Interviewer: A phenylalanine stands out on a loop at this site on the target, a Clostridia protein containing a dinitrogenase iron-molybdenum cofactor biosynthesis domain. The binder is a nanobody, numbered sequentially along its chain.

The target sequence is: MKIAVATCGKEATSPVAATLAEAAYLFIADMEKFEVLSIYEAEEQTRDMAFARRTVDEDCEAIICGPIEKDAFDILSRACVTRYDGSGKSAGEALKLLDLYALPLIRDNIGGSGCVGEHSGGECHEHGE

The starting nanobody is: QVQLQESGGGLVQAGGSLRLSCAASGSTGLFFLMGWYRQAPGKEREQVAGINLLGRTKYADSVKGRFTISRDNDTVYLQMNSLKPEDTAVYYCAATARLTSWRNPSYEYWGQGTQVTVSS

The two are predicted to dock like this:
């Protein structure tokens, strides 16, 4: 199982970036051996979309990151990449929590009608999704 | 500043046991990799055991089944059983917070070493 982790730095103590768009690095890890395979640095523009495409191109089953803007979210969700919310944690803490199946999912993009905050009107949680 | 300090070395007879400990000071983070290395006189330093953040371990073939590495946060231990004269060496702990491969680990921090002497 390969996963991506979007971080502010190259250390286990480095924060998971607060949003995918703010990430400085993307790490690709093998979770069975728990081994870092690759490190990618952010590009200056549209880094969230670039990191989402990289995650797909690396055949990752999941990504650990912060909240995700719509276009990057769509790239990941269409490729069936599971999105785990590691915001507020270091990369190491988030990896430990993932290994324990204890990270929450990112179910919608920033500002999305999938109902972070929720009203039904145009598609919050219910049938308007 | 991170500093590593080994303890638990000493003189022991063949077949005996020792437990090494390595404490970190000045660290507020999580080490990604920790390990034990040893160096006998006239030999190159070799990895004895490693343990990663998720508790995955690896061992040199010469110590498999006899030595056990474990960790408690940033403290790492080496339980050494069935000791042989060939295990005589200075033992060093090493650690890094860097997200790095096990194949060629780059350890940032090293202890000063503790002598283990196994008499026949």
């Amino acid at each position: 199982m390969k996963i991506a982790v979007a971080t502010c730095g190259k250390e286990a103590t480095s924060p998971v970036a607060a949003t995918l768009a703010e990430a400085a690095y993307l790490f690709i890890a093998d979770m069975e051996k728990f081994e870092v395979l690759s490190i990618y640095e952010a590009e200056e523009q549209t880094r969230d979309m670039a990191f989402a495409r990289r995650t797909v191109d690396e055949d990752c089953e999941a990504i650990i990151c912060g909240p995700i803007e719509k276009d990057a979210f769509d790239i990941l969700s269409r490729a069936c990449v599971t999105r785990y919310d590691g915001s507020g944690k270091s990369a190491g803490e988030a990896l430990k929590l993932l290994d324990l199946y204890a990270l929450p999912l990112i179910r919608d993009n920033i500002g999305g009608s999938g109902c972070v905050g929720e009203h039904s009107g145009g598609e919050c949680h219910e049938h308007g999704e | 500043q991170v500093q590593l300090q080994e303890s638990g070395g000493g003189l022991v007879q063949a077949g005996g046991s020792l437990r090494l400990s390595c404490a970190a000071s000045g660290s507020t983070g999580l080490f990604f990799l920790m390990g034990w290395y040893r160096q006998a006189p006239g030999k190159e330093r070799e990895q004895v055991a490693g343990i990663n953040l998720l508790g995955r371990t690896k061992y040199a073939d010469s110590v498999k089944g006899r030595f056990t590495i474990s960790r408690d946060n940033d403290t790492v231990y080496l339980q050494m059983n069935s000791l042989k004269p060939e295990d005589t060496a200075v033992y060093y702990c090493a650690a890094t917070a860097r997200l790095t491969s096990w194949r060629n680990p780059s350890y940032e921090y090293w202890g000063q070493g503790t002598q283990v002497t196994v008499s026949s």

What are we judging it on?

Designer: Every structure and outcome here is computed, and none is measured. The phenylalanine is target Phe34, and the site also takes in the loop around Lys10 and a helix carrying Gly92, Lys96 and Asp99. Replacements are always in the binder, and each round is compared with the reference, the best design so far.

Interviewer: Imagine a version that differs only by Leu30Tyr. This CDR1 leucine rests against target Gly92. How would its affinity compare?

Designer: It is predicted to be far lower, with no reliable docked arrangement. Glycine lets a neighbour come close to the helix backbone, and a longer, rigid tyrosine may not fit there.

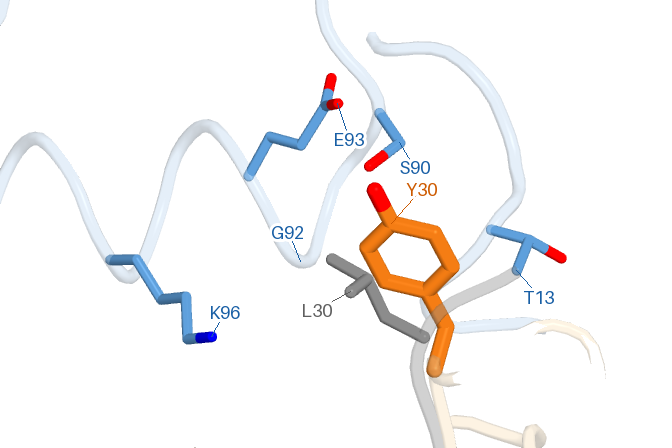
Leu30Tyr near target Gly92, Glu93 and Lys96, with the old side chain gray, the new one orange and the target's residues blue. Here and below, any dashes link polar atoms that lie close in one sampled model; only those that persist from model to model count as bonds in the text.

Interviewer: Phe32 in CDR1 touches target Phe34 and Val36, while Leu53 in CDR2 meets target Gly92 and Lys96. Is Phe32Pro+Leu53Phe predicted to bind more strongly?

Designer: No, it appears to bind far more weakly, and the complex becomes uncertain. Proline removes an aromatic surface and constrains the backbone, while phenylalanine may crowd the helix. Either could be responsible.

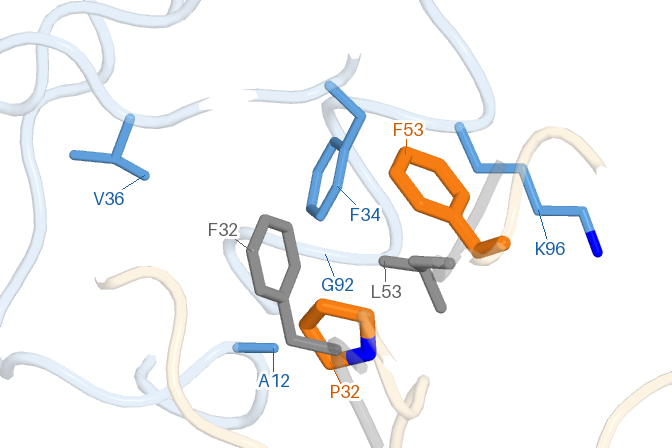
Phe32Pro+Leu53Phe with target Phe34, Val36, Gly92 and Lys96.

Interviewer: Arg98 in CDR3 only grazes target Lys10 and Glu11. Where does Arg98Leu land relative to the reference?

Designer: Above it in the predictions, so it becomes the new reference. Leu98 settles against target Lys10. It probably suits the hydrocarbon stem of lysine, and it takes away a positive charge near that lysine's own.

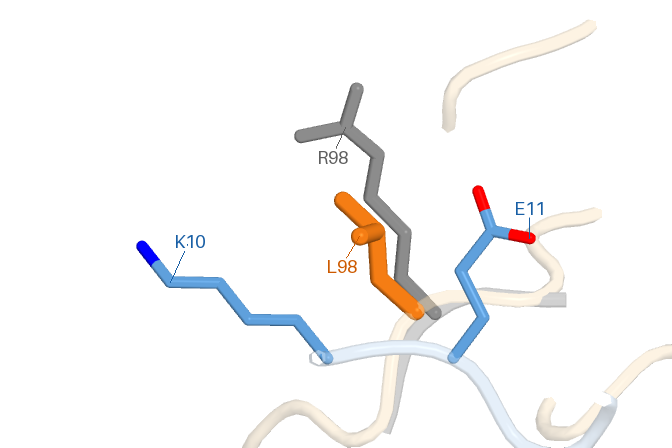
Arg98Leu beside target Lys10 and Glu11.

Interviewer: Leu54 in CDR2 contacts target Phe34, Lys96 and Asp99. Ala97 in CDR3 lies against target Glu11 and makes a backbone hydrogen bond with Ala12. Does Leu54Asp+Ala97Ser help, hurt or do nothing?

Designer: It hurts predicted binding badly, leaving no dependable placement. Both replacements put polar groups where nonpolar ones touch the target, and this round cannot separate their effects.

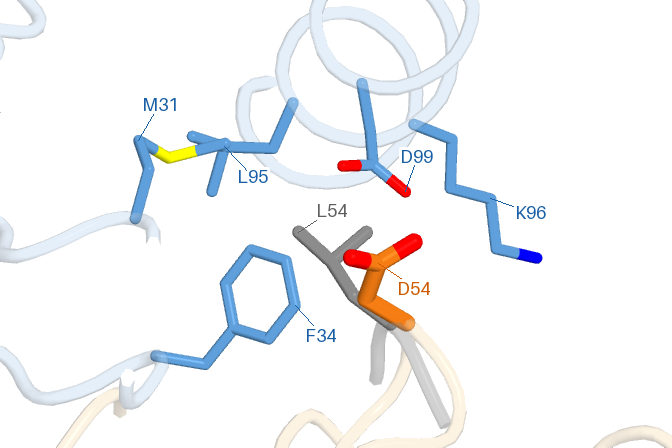
Leu54Asp, laid onto the earlier design's pose, with target Phe34, Leu95, Lys96 and Asp99.

Interviewer: Then imagine Leu54Asp alone, at that same spot by target Phe34, Lys96 and Asp99. How would affinity compare?

Designer: The predicted affinity is far lower, again without a trustworthy pose. This replacement is enough by itself, so the effect of Ala97Ser stays unknown. Aspartate might seem a partner for target Lys96, but it likely sacrifices nonpolar contact and brings a negative charge toward target Asp99.

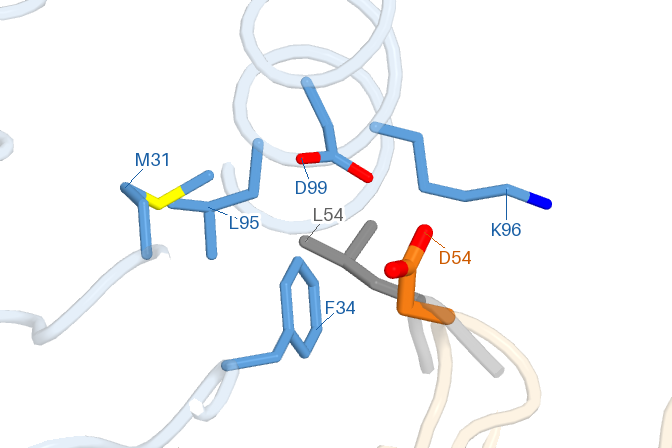
Leu54Asp among target Met31, Phe34, Leu95, Lys96 and Asp99.

Interviewer: Asn52 in CDR2 touches target Phe34 and hydrogen-bonds to its backbone. Is Asn52Thr predicted to bind more strongly?

Designer: No, it appears to bind more weakly. Thr52 still touches Phe34, but the hydrogen bond is gone. Its shorter, branched side chain probably cannot reach the backbone as the asparagine amide does.

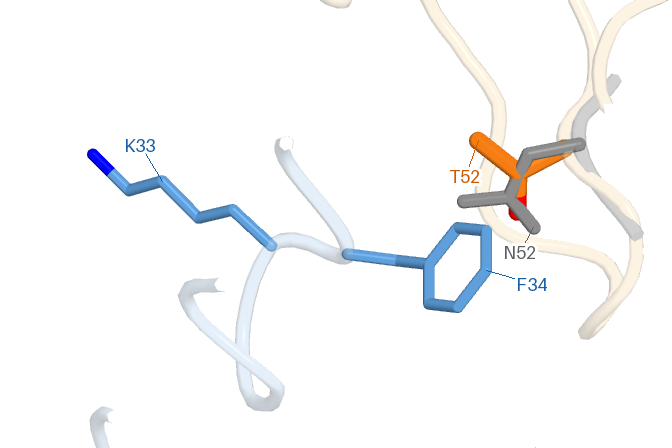
Asn52Thr beside target Lys33 and Phe34.

Interviewer: Where does Asn52Thr+Leu54Asp land, changing both of those neighbours of target Phe34?

Designer: Far below the reference in the predictions, with no convincing docking. That fits their separate effects, and neither appears to compensate for the other.

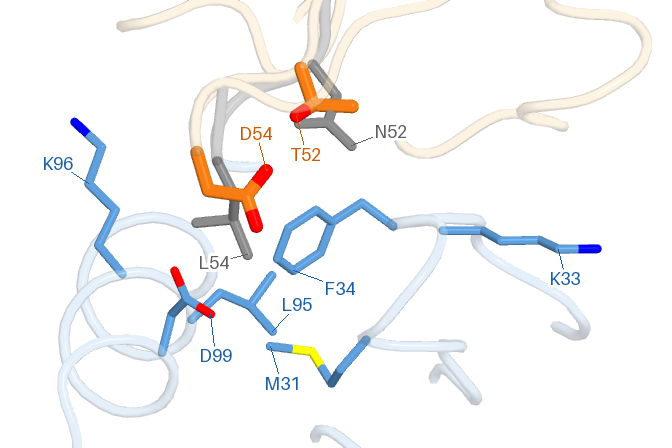
Asn52Thr+Leu54Asp, laid onto the earlier design's pose, with target Lys33, Phe34, Lys96 and Asp99.

Interviewer: Leu99 in CDR3 nestles among target Lys10, Glu11, Ala12 and Phe27, with a backbone hydrogen bond to Lys10. How do you rate Leu99Ile?

Designer: Neutral for predicted binding, so the reference keeps leucine. Isoleucine meets the same residues and preserves the hydrogen bond. This spot seems to accept either shape of a similarly sized hydrophobic side chain.

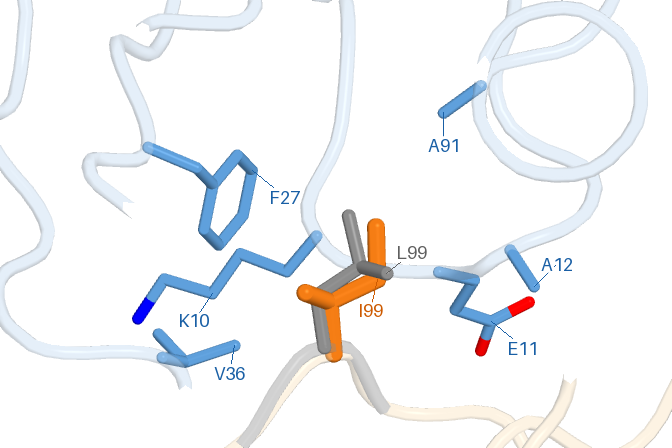
Leu99Ile with target Lys10, Glu11, Ala12 and Phe27.

Interviewer: Imagine Gly29Ser+Leu54Asp. Gly29 in CDR1 just brushes target Thr13, and Leu54 lies against target Phe34, Lys96 and Asp99. How would affinity compare?

Designer: It is predicted to be much lower, and the binder finds no clear placement. Leu54Asp does that alone, so we learn only that the serine does not rescue it.

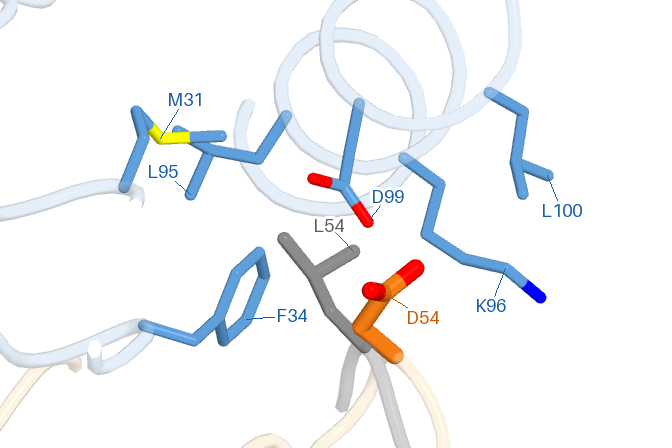
Leu54Asp with target Phe34, Leu95, Lys96, Asp99 and Leu100.

Interviewer: In CDR3, Leu98 leans on target Lys10, and Glu108 sits near the similarly charged target Glu11. Is Leu98Asn+Glu108His predicted to bind more strongly?

Designer: No, it appears far weaker, and its pose is unresolved. Histidine could ease the repulsion, while asparagine gives up the nonpolar surface facing the lysine. That loss is a plausible cause, but histidine may have its own cost.

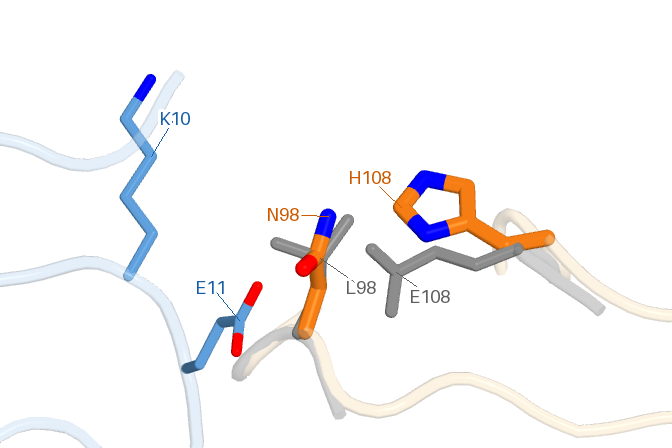
Leu98Asn+Glu108His near target Lys10 and Glu11.

Interviewer: Also in CDR3, Arg103 makes marginal contact with target Glu35, and Asn104 has no lasting contact. Where does Arg103Ala+Asn104Ala land?

Designer: Far above the reference in the predictions, and the pair is carried forward. Ala103 still only skims Glu35 and Ala104 has no steady partner, so their own contacts do not explain the gain.

The contacts shift in CDR2. Asn52 leaves target Phe34 and hydrogen-bonds to the backbone of target Lys33. Arg56 gains a hydrogen bond to the backbone of target Glu32 and lies along Lys33, while Leu54 loses contact with target Asp99. Trimming CDR3 may let the nanobody seat differently, though neither alanine can be credited alone.

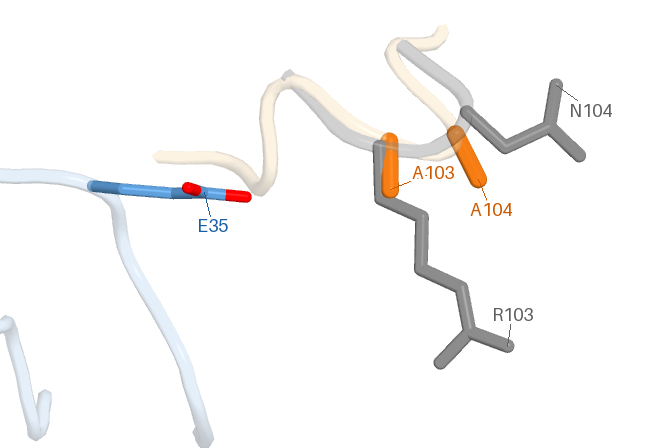
Arg103Ala+Asn104Ala near target Glu35.

Interviewer: With Asn52 now bonded to the backbone of target Lys33, how do you rate Asn52Thr?

Designer: It hurts predicted binding severely, and no reliable pose remains. The penalty is larger than before, which suggests this arrangement depends more on the reach of the amide.

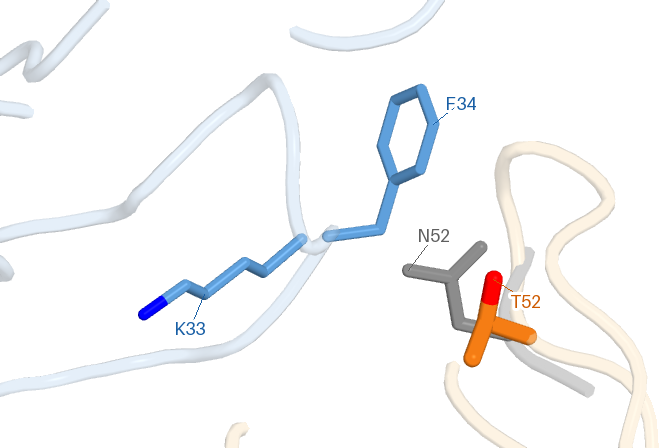
Asn52Thr next to target Lys33 and Phe34.

Interviewer: Leu54 now touches target Phe34, Leu95 and Lys96. Imagine Leu54Asp on this reference. How would affinity compare?

Designer: It is predicted to be far lower. Asp54 keeps Phe34 but loses Leu95 and Lys96, and it sits near the negative charge of target Asp99. Binder Asn52 and Thr57 lose their hydrogen bonds to target Lys33, with Asn52 returning to the Phe34 backbone, and binder Phe32 picks up target Ala12. Lost hydrophobic contact and repulsion probably both contribute.

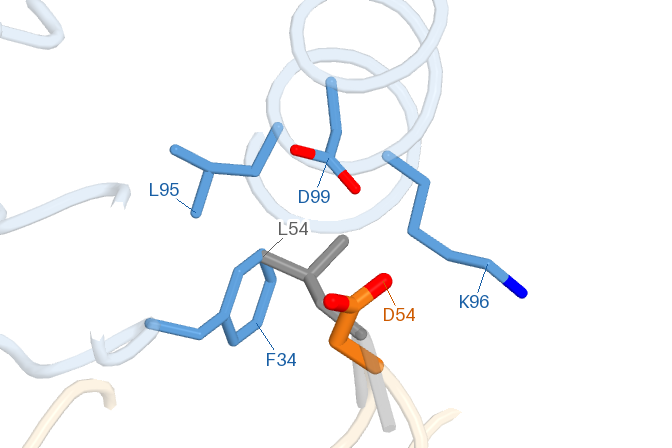
Leu54Asp with target Phe34, Leu95, Lys96 and Asp99.

Interviewer: Is Asn52Thr+Leu54Asp predicted to bind more strongly here, where the old residues hold the target's Lys33 backbone and the patch around Phe34?

Designer: No, it appears to bind much more weakly, with no credible docked arrangement. It likely forfeits the hydrogen bond and the hydrophobic anchor together.

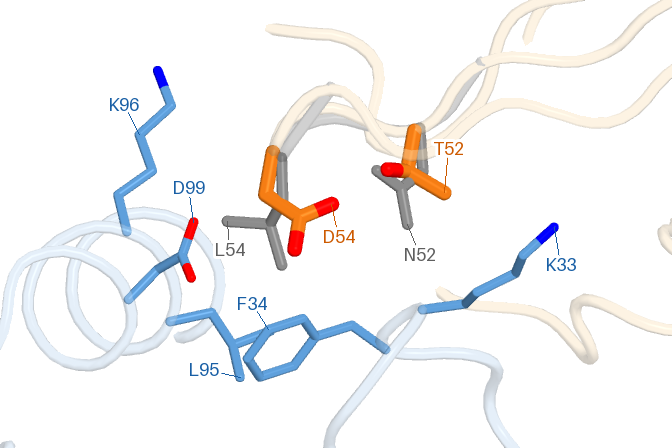
Asn52Thr+Leu54Asp, laid onto the earlier design's pose, with target Lys33, Phe34, Leu95, Lys96 and Asp99.

Interviewer: Gly29 now has no steady contact, while Leu54 still meets target Phe34, Leu95 and Lys96. Where does Gly29Ser+Leu54Asp land?

Designer: Far below the reference in the predictions. Ser29 finds no lasting partner, and Asp54 again touches Phe34 with target Asp99 close by. The hydrogen bonds to target Lys33 disappear, and binder Asn52 and Phe32 engage Phe34. This resembles Leu54Asp alone, so aspartate is the likely cause.

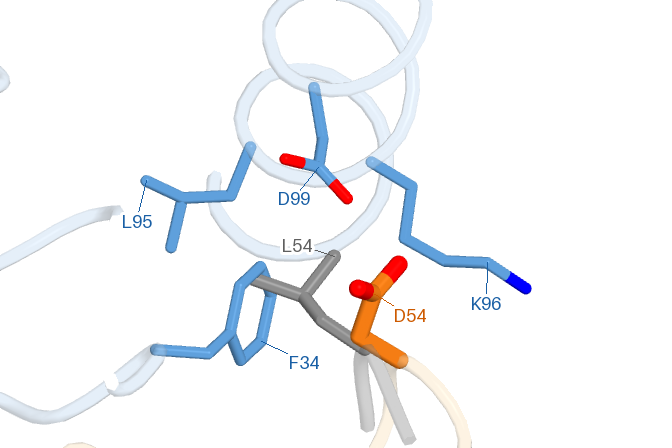
Leu54Asp beside target Phe34, Leu95, Lys96 and Asp99.

Interviewer: Which design is best overall?

Designer: The one carrying Arg98Leu+Arg103Ala+Asn104Ala. It is predicted to bind far better than the start, and its modelled interface is moderately confident.

Its sequence is: QVQLQESGGGLVQAGGSLRLSCAASGSTGLFFLMGWYRQAPGKEREQVAGINLLGRTKYADSVKGRFTISRDNDTVYLQMNSLKPEDTAVYYCAATALLTSWAAPSYEYWGQGTQVTVSS

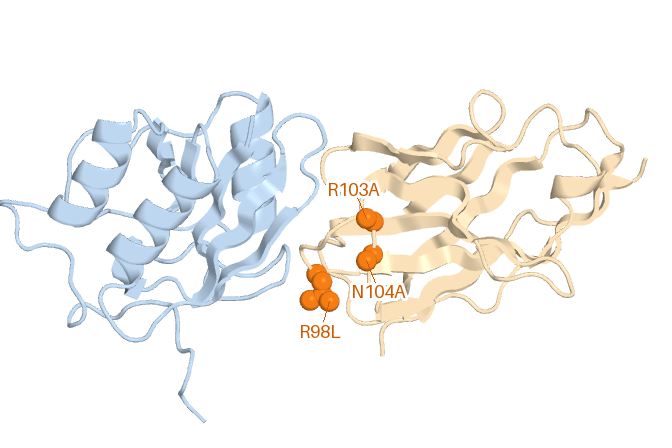
The whole final complex, with the target pale blue, the binder pale orange and the side chains that differ from the start as orange spheres.

Interviewer: What does this target want from a binder?

Designer: The predictions favor a hydrophobic side chain at binder position 54, against target Phe34, Leu95 and Lys96, and asparagine at 52 to reach the target's loop backbone. Binder Arg56 and Thr57 also hydrogen-bond to that loop, and Arg56 forms a salt bridge with target Asp99. Binder Leu53 covers target Gly92 and Phe32 meets target Val36, though none of these supporting residues is tested alone.

In CDR3, they favor leucine at 98 against target Lys10, and leucine or isoleucine at 99 reaching target Phe27. The backbones of binder residues 97 and 99 pair with target Ala12 and Lys10, and binder Trp102 rests on target Glu35. Alanines at 103 and 104 are favored as a pair. Whether relieving the repulsion between binder Glu108 and target Glu11 would help remains open.

The predictions argue against aspartate at 54, threonine at 52 and tyrosine at 30, and against the pairs Phe32Pro+Leu53Phe and Leu98Asn+Glu108His. Although this site is rich in charged residues, they favor meeting it largely with well-fitted nonpolar side chains and hydrogen bonds to its backbone.